Editing a minibinder against an Alcaligenaceae transcriptional repressor

The starting design was a 76-residue minibinder that laid its first helix across a transcriptional repressor from Alcaligenaceae, with support from its second helix and both ends of its chain. No experiment stands behind the structures or binding outcomes described here; all were computed.

Starting design: NRRPGETEEEQEQRERDRAEFFALMDLRFDLVQQLRTVRHRRARHGDDEELREMEEYLEERLREVERMMAEIEARE

Target, possibly a single domain of the repressor: MSAHRKLTANQQRVLEALRQGPGALSAYALLERAGFSGPSQVYRALDKLMGLGLVRRLESLNAYICCSGSGACRPTAFAICDCCGHIDEMVDGPLAQCLQCMANHLDFKLDRAVVEVHGRCSACAAPGSPGHD

This is the structural model for those sequences.
């Protein structure tokens, strides 16, 4: 049986924006990138996508991430540059495997995890760059 | 940016409404998660008066937040 289409055009535009960007976007960024006329369209898309498990809210960053197309949320690490604000998403890495192993040892069902790492991106860490201390 | 025919004051109000709407959206998402947790614990622990009161409180908060969001949406 072919996959039943469950997503509206607005929901697909939100997912596409999240997949094309740096991995996580604020509601303001989604409003702009999806071309919505008002914030209620962003809200309705996010509410449905989070209810389906396709998007997860990143509370500490006030931003949203796409759970991979498999429908299962995987542990995700975000590298946040404190100098310029750039965020890199690291997925499917050794951290995810470590967290799953620890969860299995504890007989704990790991549903989701988010890790934030703060530092400087390569550009800001380079000698002579505006962000280098 | 300002829409055609929109005054500067109207643009500023629209931007404030947008900011308020997104703040309410964040609060709603938090309340939904808290409510899910309390409901799950009530299913496991049954007859707990404190959990029942907490669930009722969270449901009331959620209705108020949704009402406020609807009011802003009506001005969009």
């Amino acid at each position: 049986m072919s996959a039943h289409r469950k997503l509206t055009a607005n929901q697909q535009r939100v997912l596409e924006a999240l997949r094309q960007g740096p991995g996580a976007l604020s509601a303001y960024a989604l409003l702009e990138r999806a071309g919505f006329s008002g914030p209620s369209q962003v809200y309705r898309a996010l509410d449905k996508l989070m209810g389906l498990g396709l998007v997860r809210r990143l509370e500490s960053l006030n931003a949203y991430i796409c759970c991979s197309g498999s429908g299962a949320c995987r542990p995700t690490a975000f590298a946040i540059c404190d100098c310029c604000g750039h965020i890199d998403e690291m997925v499917d890495g050794p951290l995810a495997q470590c967290l799953q192993c620890m969860a299995n040892h504890l007989d704990f069902k790991l549903d989701r995890a988010v890790v934030e790492v703060h530092g400087r991106c390569s550009a800001c860490a380079a000698p002579g760059s505006p962000g280098h201390d | 940016n300002r829409r055609p025919g929109e005054t500067e004051e109207e643009q500023e109000q629209r931007e404030r409404d947008r900011a308020e709407f997104f703040a309410l959206m964040d609060l709603r998402f938090d309340l939904v998660q808290q409510l899910r947790t309390v409901r799950h614990r009530r299913a496991r622990h049954g007859d707990d008066e404190e959990l029942r009161e907490m669930e009722e409180y969270l449901e009331e908060r959620l209705r108020e937040v949704e009402r406020m969001m609807a009011e802003i949406e009506a001005r969009e």

Along the binder's first helix, R18 and F22 rested on the target's Y28, L31 and P39, while F21, M25, R28 and F29 gathered around the target's Y43. The binder's D26 and D30 formed salt bridges with the target's R57. From the second helix, M69 reached the target's Y43 and E73 paired with its R44. In the end loops, R3 and E76 hydrogen-bonded to the target's S37 and S40, respectively. Each step edited the template, meaning the best design so far, and was judged against it.

The first step was D26N, which according to the prediction made the binder far worse at holding the target. D26 had formed a salt bridge with the target's R57 and a hydrogen bond to its N62, and the variant could not be placed reliably. Asparagine has nearly the shape of aspartate but is neutral, so the charge probably mattered. The template kept D26.

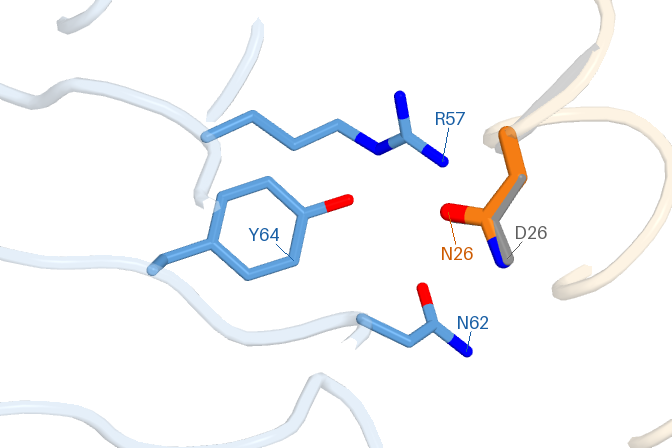
D26N laid onto the template's pose, with the old side chain in gray, the new one in orange and the target's R57, N62 and Y64 in blue. Here and below, any dashes link polar atoms that lie close in one sampled model; the text goes by what most predictions agree on, which may be fewer bonds.

With the edit V32A, in the first helix, the binder's predicted affinity rose. Neither valine nor the smaller alanine made steady contact with the target, so the contacts did not explain the gain. Alanine favors a helix more than valine does, which may have helped. This variant became the template.

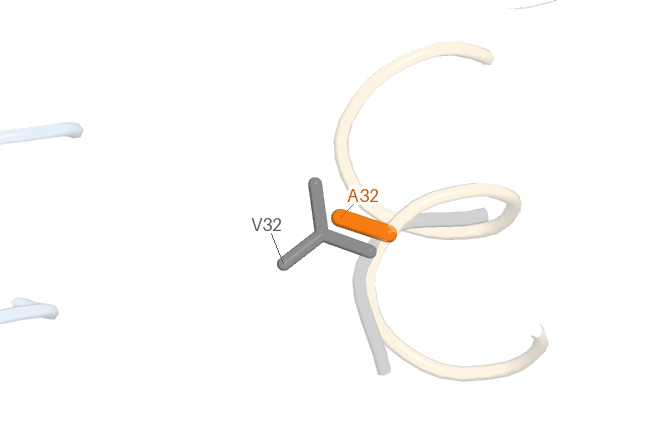
V32A, with no target residue near enough to be drawn.

Binding after D26N, now made alongside A32, was predicted to be far worse than that of the template. Aspartate had still been holding the target's R57 and N62, and its neutral counterpart again left the binding mode uncertain. The edit was dropped.

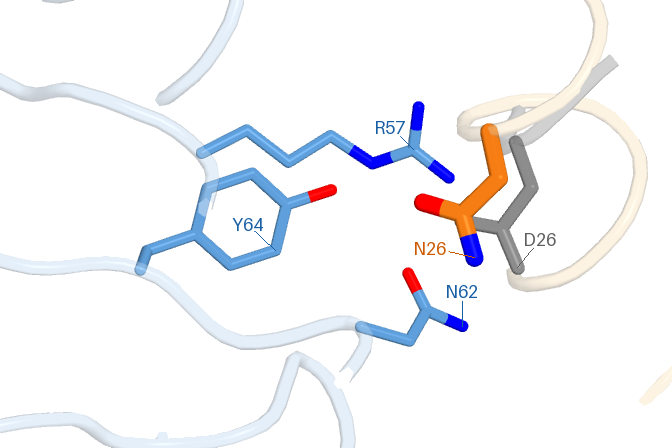
D26N overlaid on the template's pose beside the target's R57, N62 and Y64.

Edited by M25K, the binder was expected to bind much less strongly. M25 had lain against the target's Y43 and L46 in the middle of the interface, and no dependable complex emerged with lysine. Although similarly long and flexible, lysine ends in a charge that this nonpolar patch probably could not accommodate. Methionine stayed.

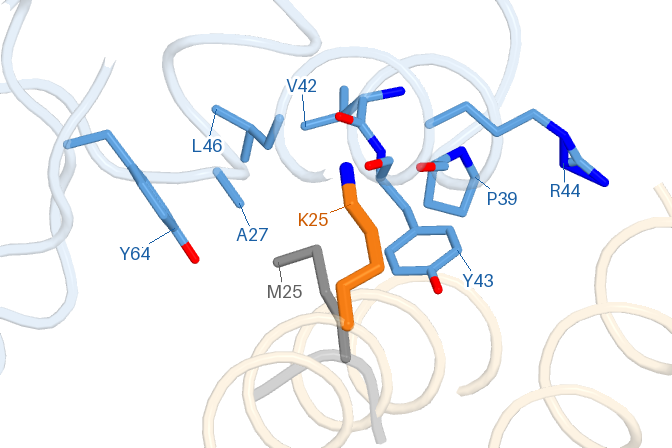
M25K on the template's pose, among target residues including V42, Y43 and L46.

The next step changed the binder by F29Q, and what followed was a large predicted impairment of binding. The phenylalanine ring had touched the target's Y43, D47, M50 and Y64, whereas the variant had no well-defined position. A polar amide was presumably a poor substitute for a broad ring among tyrosines and methionine. The template was unchanged.

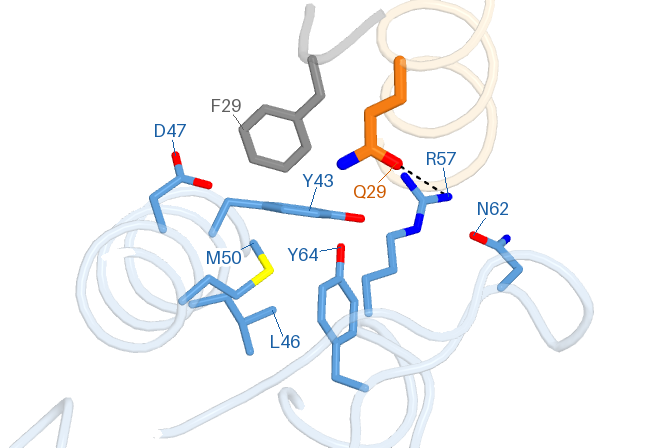
F29Q with nearby target residues, including Y43, D47, M50 and Y64.

According to the prediction, R3L and E73Q together left the binder far less able to hold the target. R3 had hydrogen-bonded to the backbone of the target's S37, and E73 had leaned on its S40 while pairing with its R44. The variant's placement was uncertain. A leucine side chain cannot make that hydrogen bond, nor glutamine that salt bridge, but either edit could have been responsible. Neither was kept.

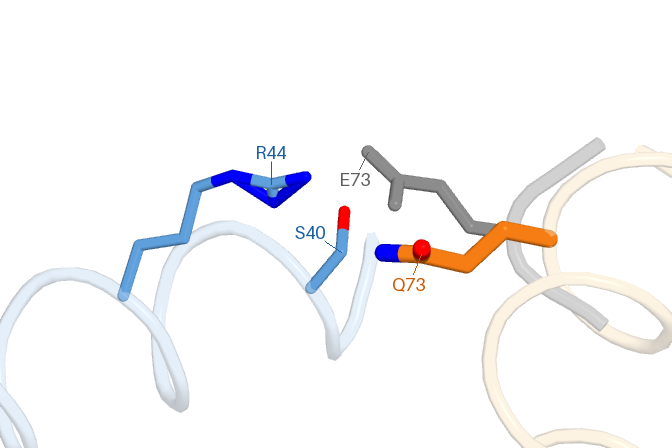
E73Q laid onto the template's pose near the target's S40 and R44.

When the binder carried D26E, its computed affinity fell steeply. The model could not settle on a complex, so it was unclear whether the links to the target's R57 and N62 survived. Glutamate keeps the charge but is a carbon longer. Taken with D26N, this suggested that the site needed both the charge and the short reach of aspartate, which was retained.

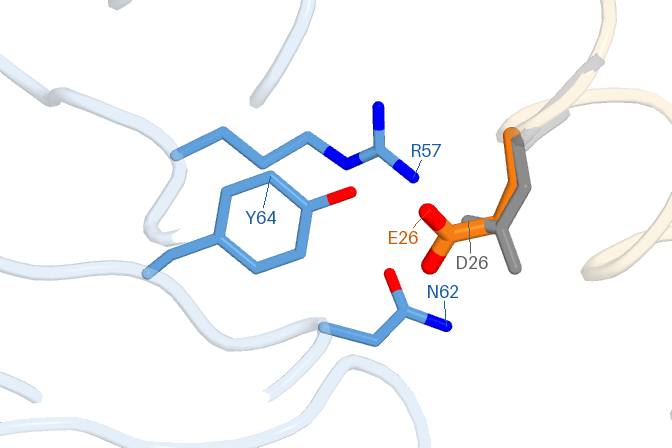
D26E superimposed on the template's pose by the target's R57, N62 and Y64.

Modelled binding after F21N and R28N was far weaker than the template's. F21 had covered the target's P39, S40 and Y43. R28 had lain along that same tyrosine, hydrogen-bonded to it and formed a salt bridge with the target's D47. No trustworthy arrangement was found for the variant. Short, polar asparagines probably left this surface poorly covered, though their separate effects were unknown. Both were discarded.

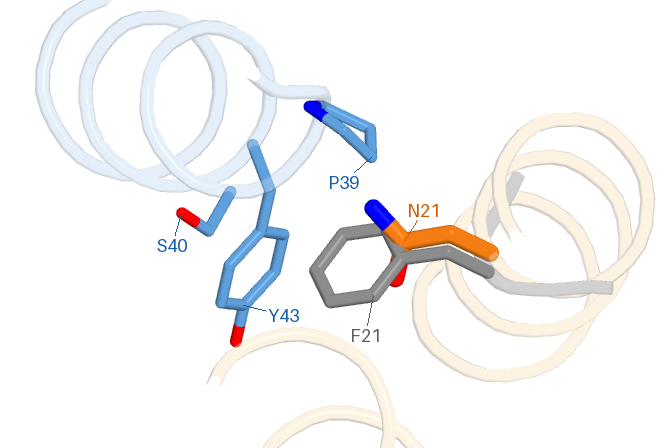
F21N on the template's pose next to the target's P39, S40 and Y43.

Once edited by M25I and M69Y, the binder was predicted to bind far less strongly. The two methionines, one from each helix, had met at the target's Y43, with M25 also reaching its L46. The variant could not be positioned with confidence. Branched isoleucine or bulky tyrosine may have fitted badly where a flexible chain had lain. The template kept both methionines.

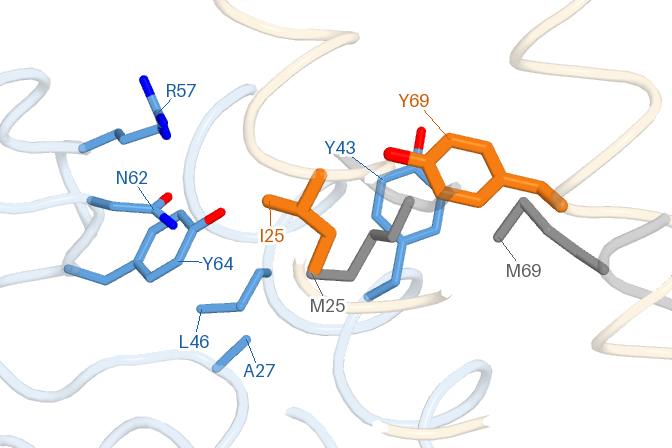
M25I and M69Y with target residues including Y43, L46 and Y64.

The binder was then changed by R18T and R28Y, and the predicted result was enhanced binding. In the template, R18 had touched the target's L31 and P39; T18 kept P39 and met the target's Y28 instead of L31. The binder's new Y28 still rested on the target's Y43, but without arginine's hydrogen bond to it or salt bridge to D47. Contact between aromatic rings may have compensated, although neither edit could be credited alone. Both joined A32 in the new template.

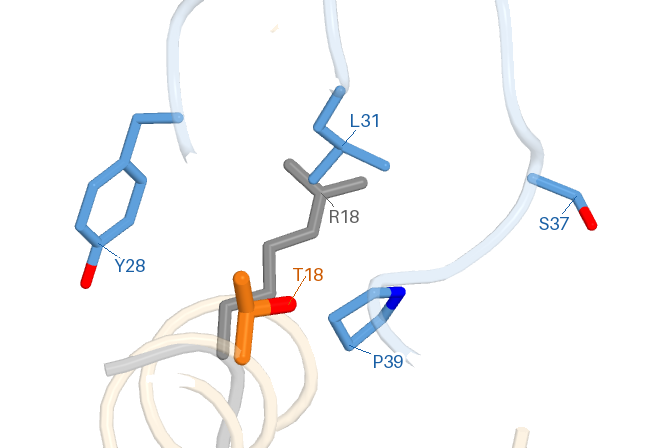
R18T beside the target's Y28, L31, S37 and P39.

By the prediction, F22V with F29L made the binder much worse at holding the target. F22 had spanned the target's A27, Y28, L31, P39 and V42, of which valine reached only A27 and Y28. L29 kept the target's D47, M50 and Y64 but exchanged Y43 for L46. Elsewhere, the binder's F21 and M25 picked up the target's L31, while R3, T18 and F21 lost the target's S37, P39 and S40, respectively. The smaller side chains seemed to have let the binder shift into a poorer fit, and the pair was rejected.

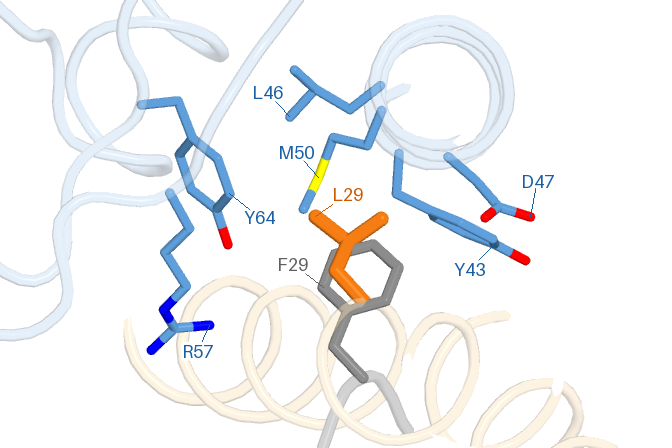
F29L among target residues including Y43, L46, M50 and Y64.

With F21L and M69A, the expected affinity dropped sharply. Both original residues had bordered the target's Y43, with F21 also covering its P39 and S40, and the variant found no reliable seat. Since both replacements were nonpolar, lost size or shape at one or both positions was a plausible cause. The template stood.

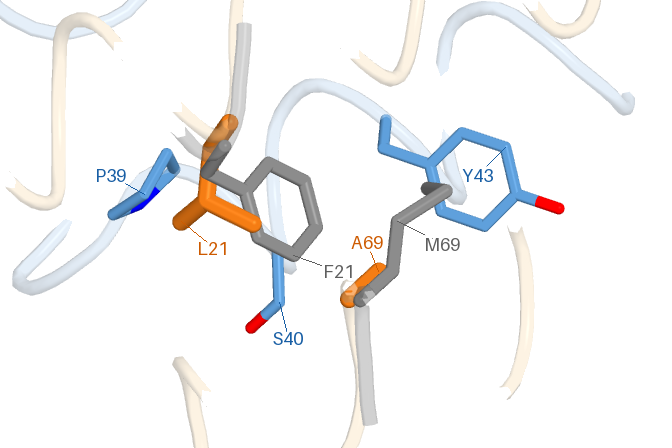
F21L and M69A overlaid on the template's pose with the target's P39, S40 and Y43.

Predicted binding after A19Q and F21K was far below that of the template. A19, in the first helix, had only grazed the target's Y28, whereas F21 had lain over its P39, S40 and Y43. The new contacts could not be read with confidence. Losing the ring was the likelier cause, given the earlier F21 variants, but F21 had not been edited alone. Neither edit was carried forward.

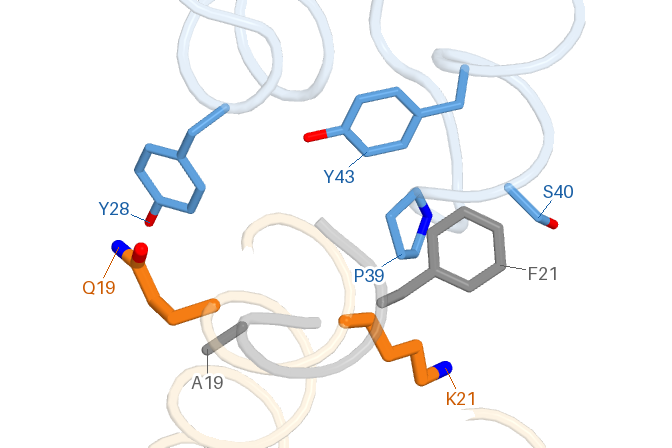
F21K and A19Q near the target's Y28, P39, S40 and Y43.

Edited by T18M and F29K, the binder was computed to bind much more weakly. T18 had touched the target's Y28 and P39, and F29 its Y43, D47, M50 and Y64; the variant gave no convincing complex. Lysine might in principle pair with D47, but losing the ring probably cost more, in line with F29Q. T18M may also have contributed, and both were set aside.

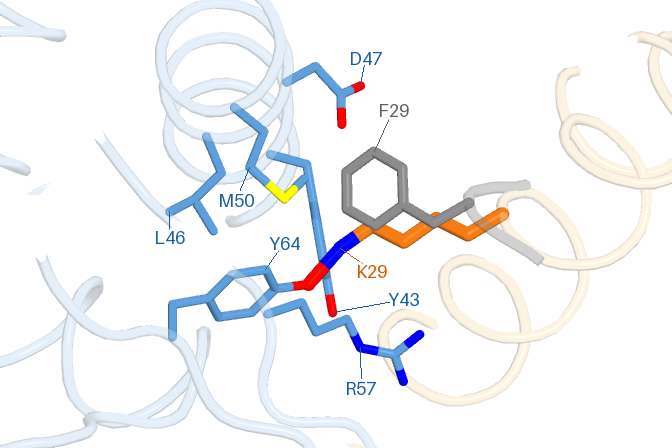
F29K with target residues including Y43, D47, M50 and Y64.

The binder was changed by M25L and Y28F, and a large impairment of predicted binding followed. L25 kept the target's Y43 but lost its L46, and F28, lacking tyrosine's hydroxyl, only brushed Y43. The binder's D26 lost its salt bridge to the target's R57, F22 lost the target's V42, and F29 traded the target's Y43 for R57. One or both of these mild-looking edits had apparently unsettled the wider interface, so the template remained.

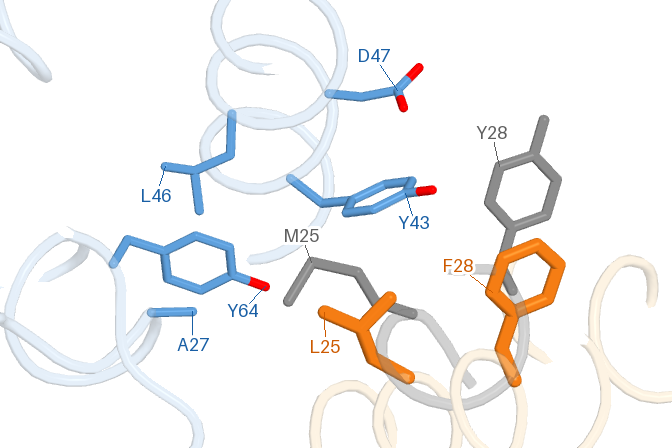
M25L and Y28F beside the target's A27, Y43, L46, D47 and Y64.

According to the prediction, D26L greatly weakened the binder's hold on the target. Leucine could offer neither the salt bridge to the target's R57 nor the hydrogen bond to its N62, and the variant's placement was unresolved. As with asparagine and glutamate, the result pointed to a need for a short acidic side chain, and D26 stayed.

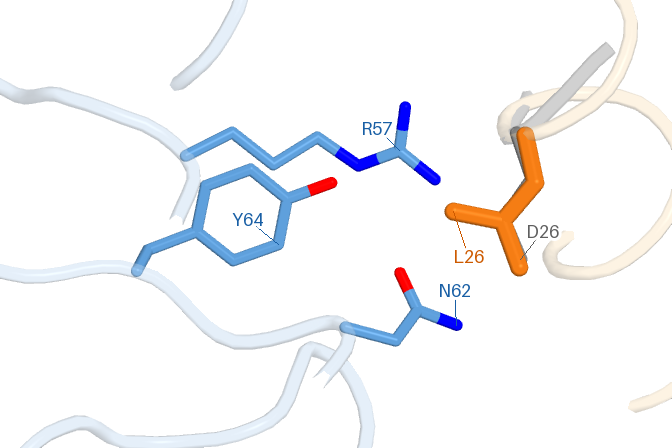
D26L laid onto the template's pose near the target's R57, N62 and Y64.

The best design overall carried V32A, R18T and R28Y. It was predicted to bind far better than the starting design, with a confidently modelled interface.

Final design: NRRPGETEEEQEQRERDTAEFFALMDLYFDLAQQLRTVRHRRARHGDDEELREMEEYLEERLREVERMMAEIEARE

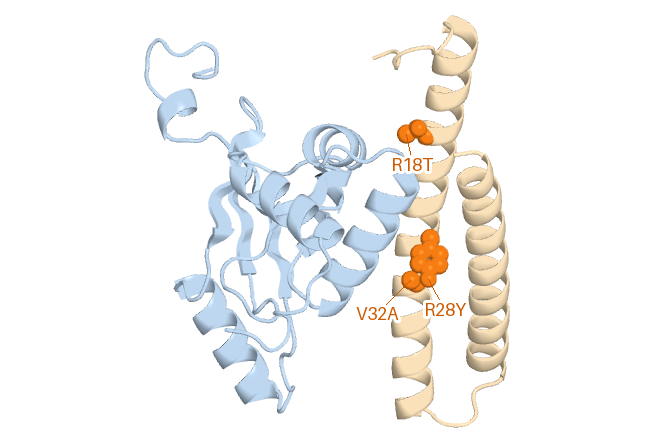
The whole final complex, with the target in pale blue, the binder in pale orange and the side chains that differ from the start as orange spheres.

The predictions favored a binder helix with large nonpolar side chains around the target's P39 and Y43: phenylalanines at 21, 22 and 29 and a flexible methionine at 25, backed by M69 from the second helix. Beside that patch they favored aspartate at 26, facing the target's R57 and N62, and the best design kept the polar contacts of R3, D30, E73 and E76. The evidence was most direct for M25, D26 and F29, each of which was edited alone. The predicted gains came from alanine at 32, which made no steady target contact, and from threonine at 18 together with tyrosine at 28. The changes to avoid, by these predictions, were putting polar or charged groups into the nonpolar patch, shrinking or branching its side chains, and altering the charge or length of D26.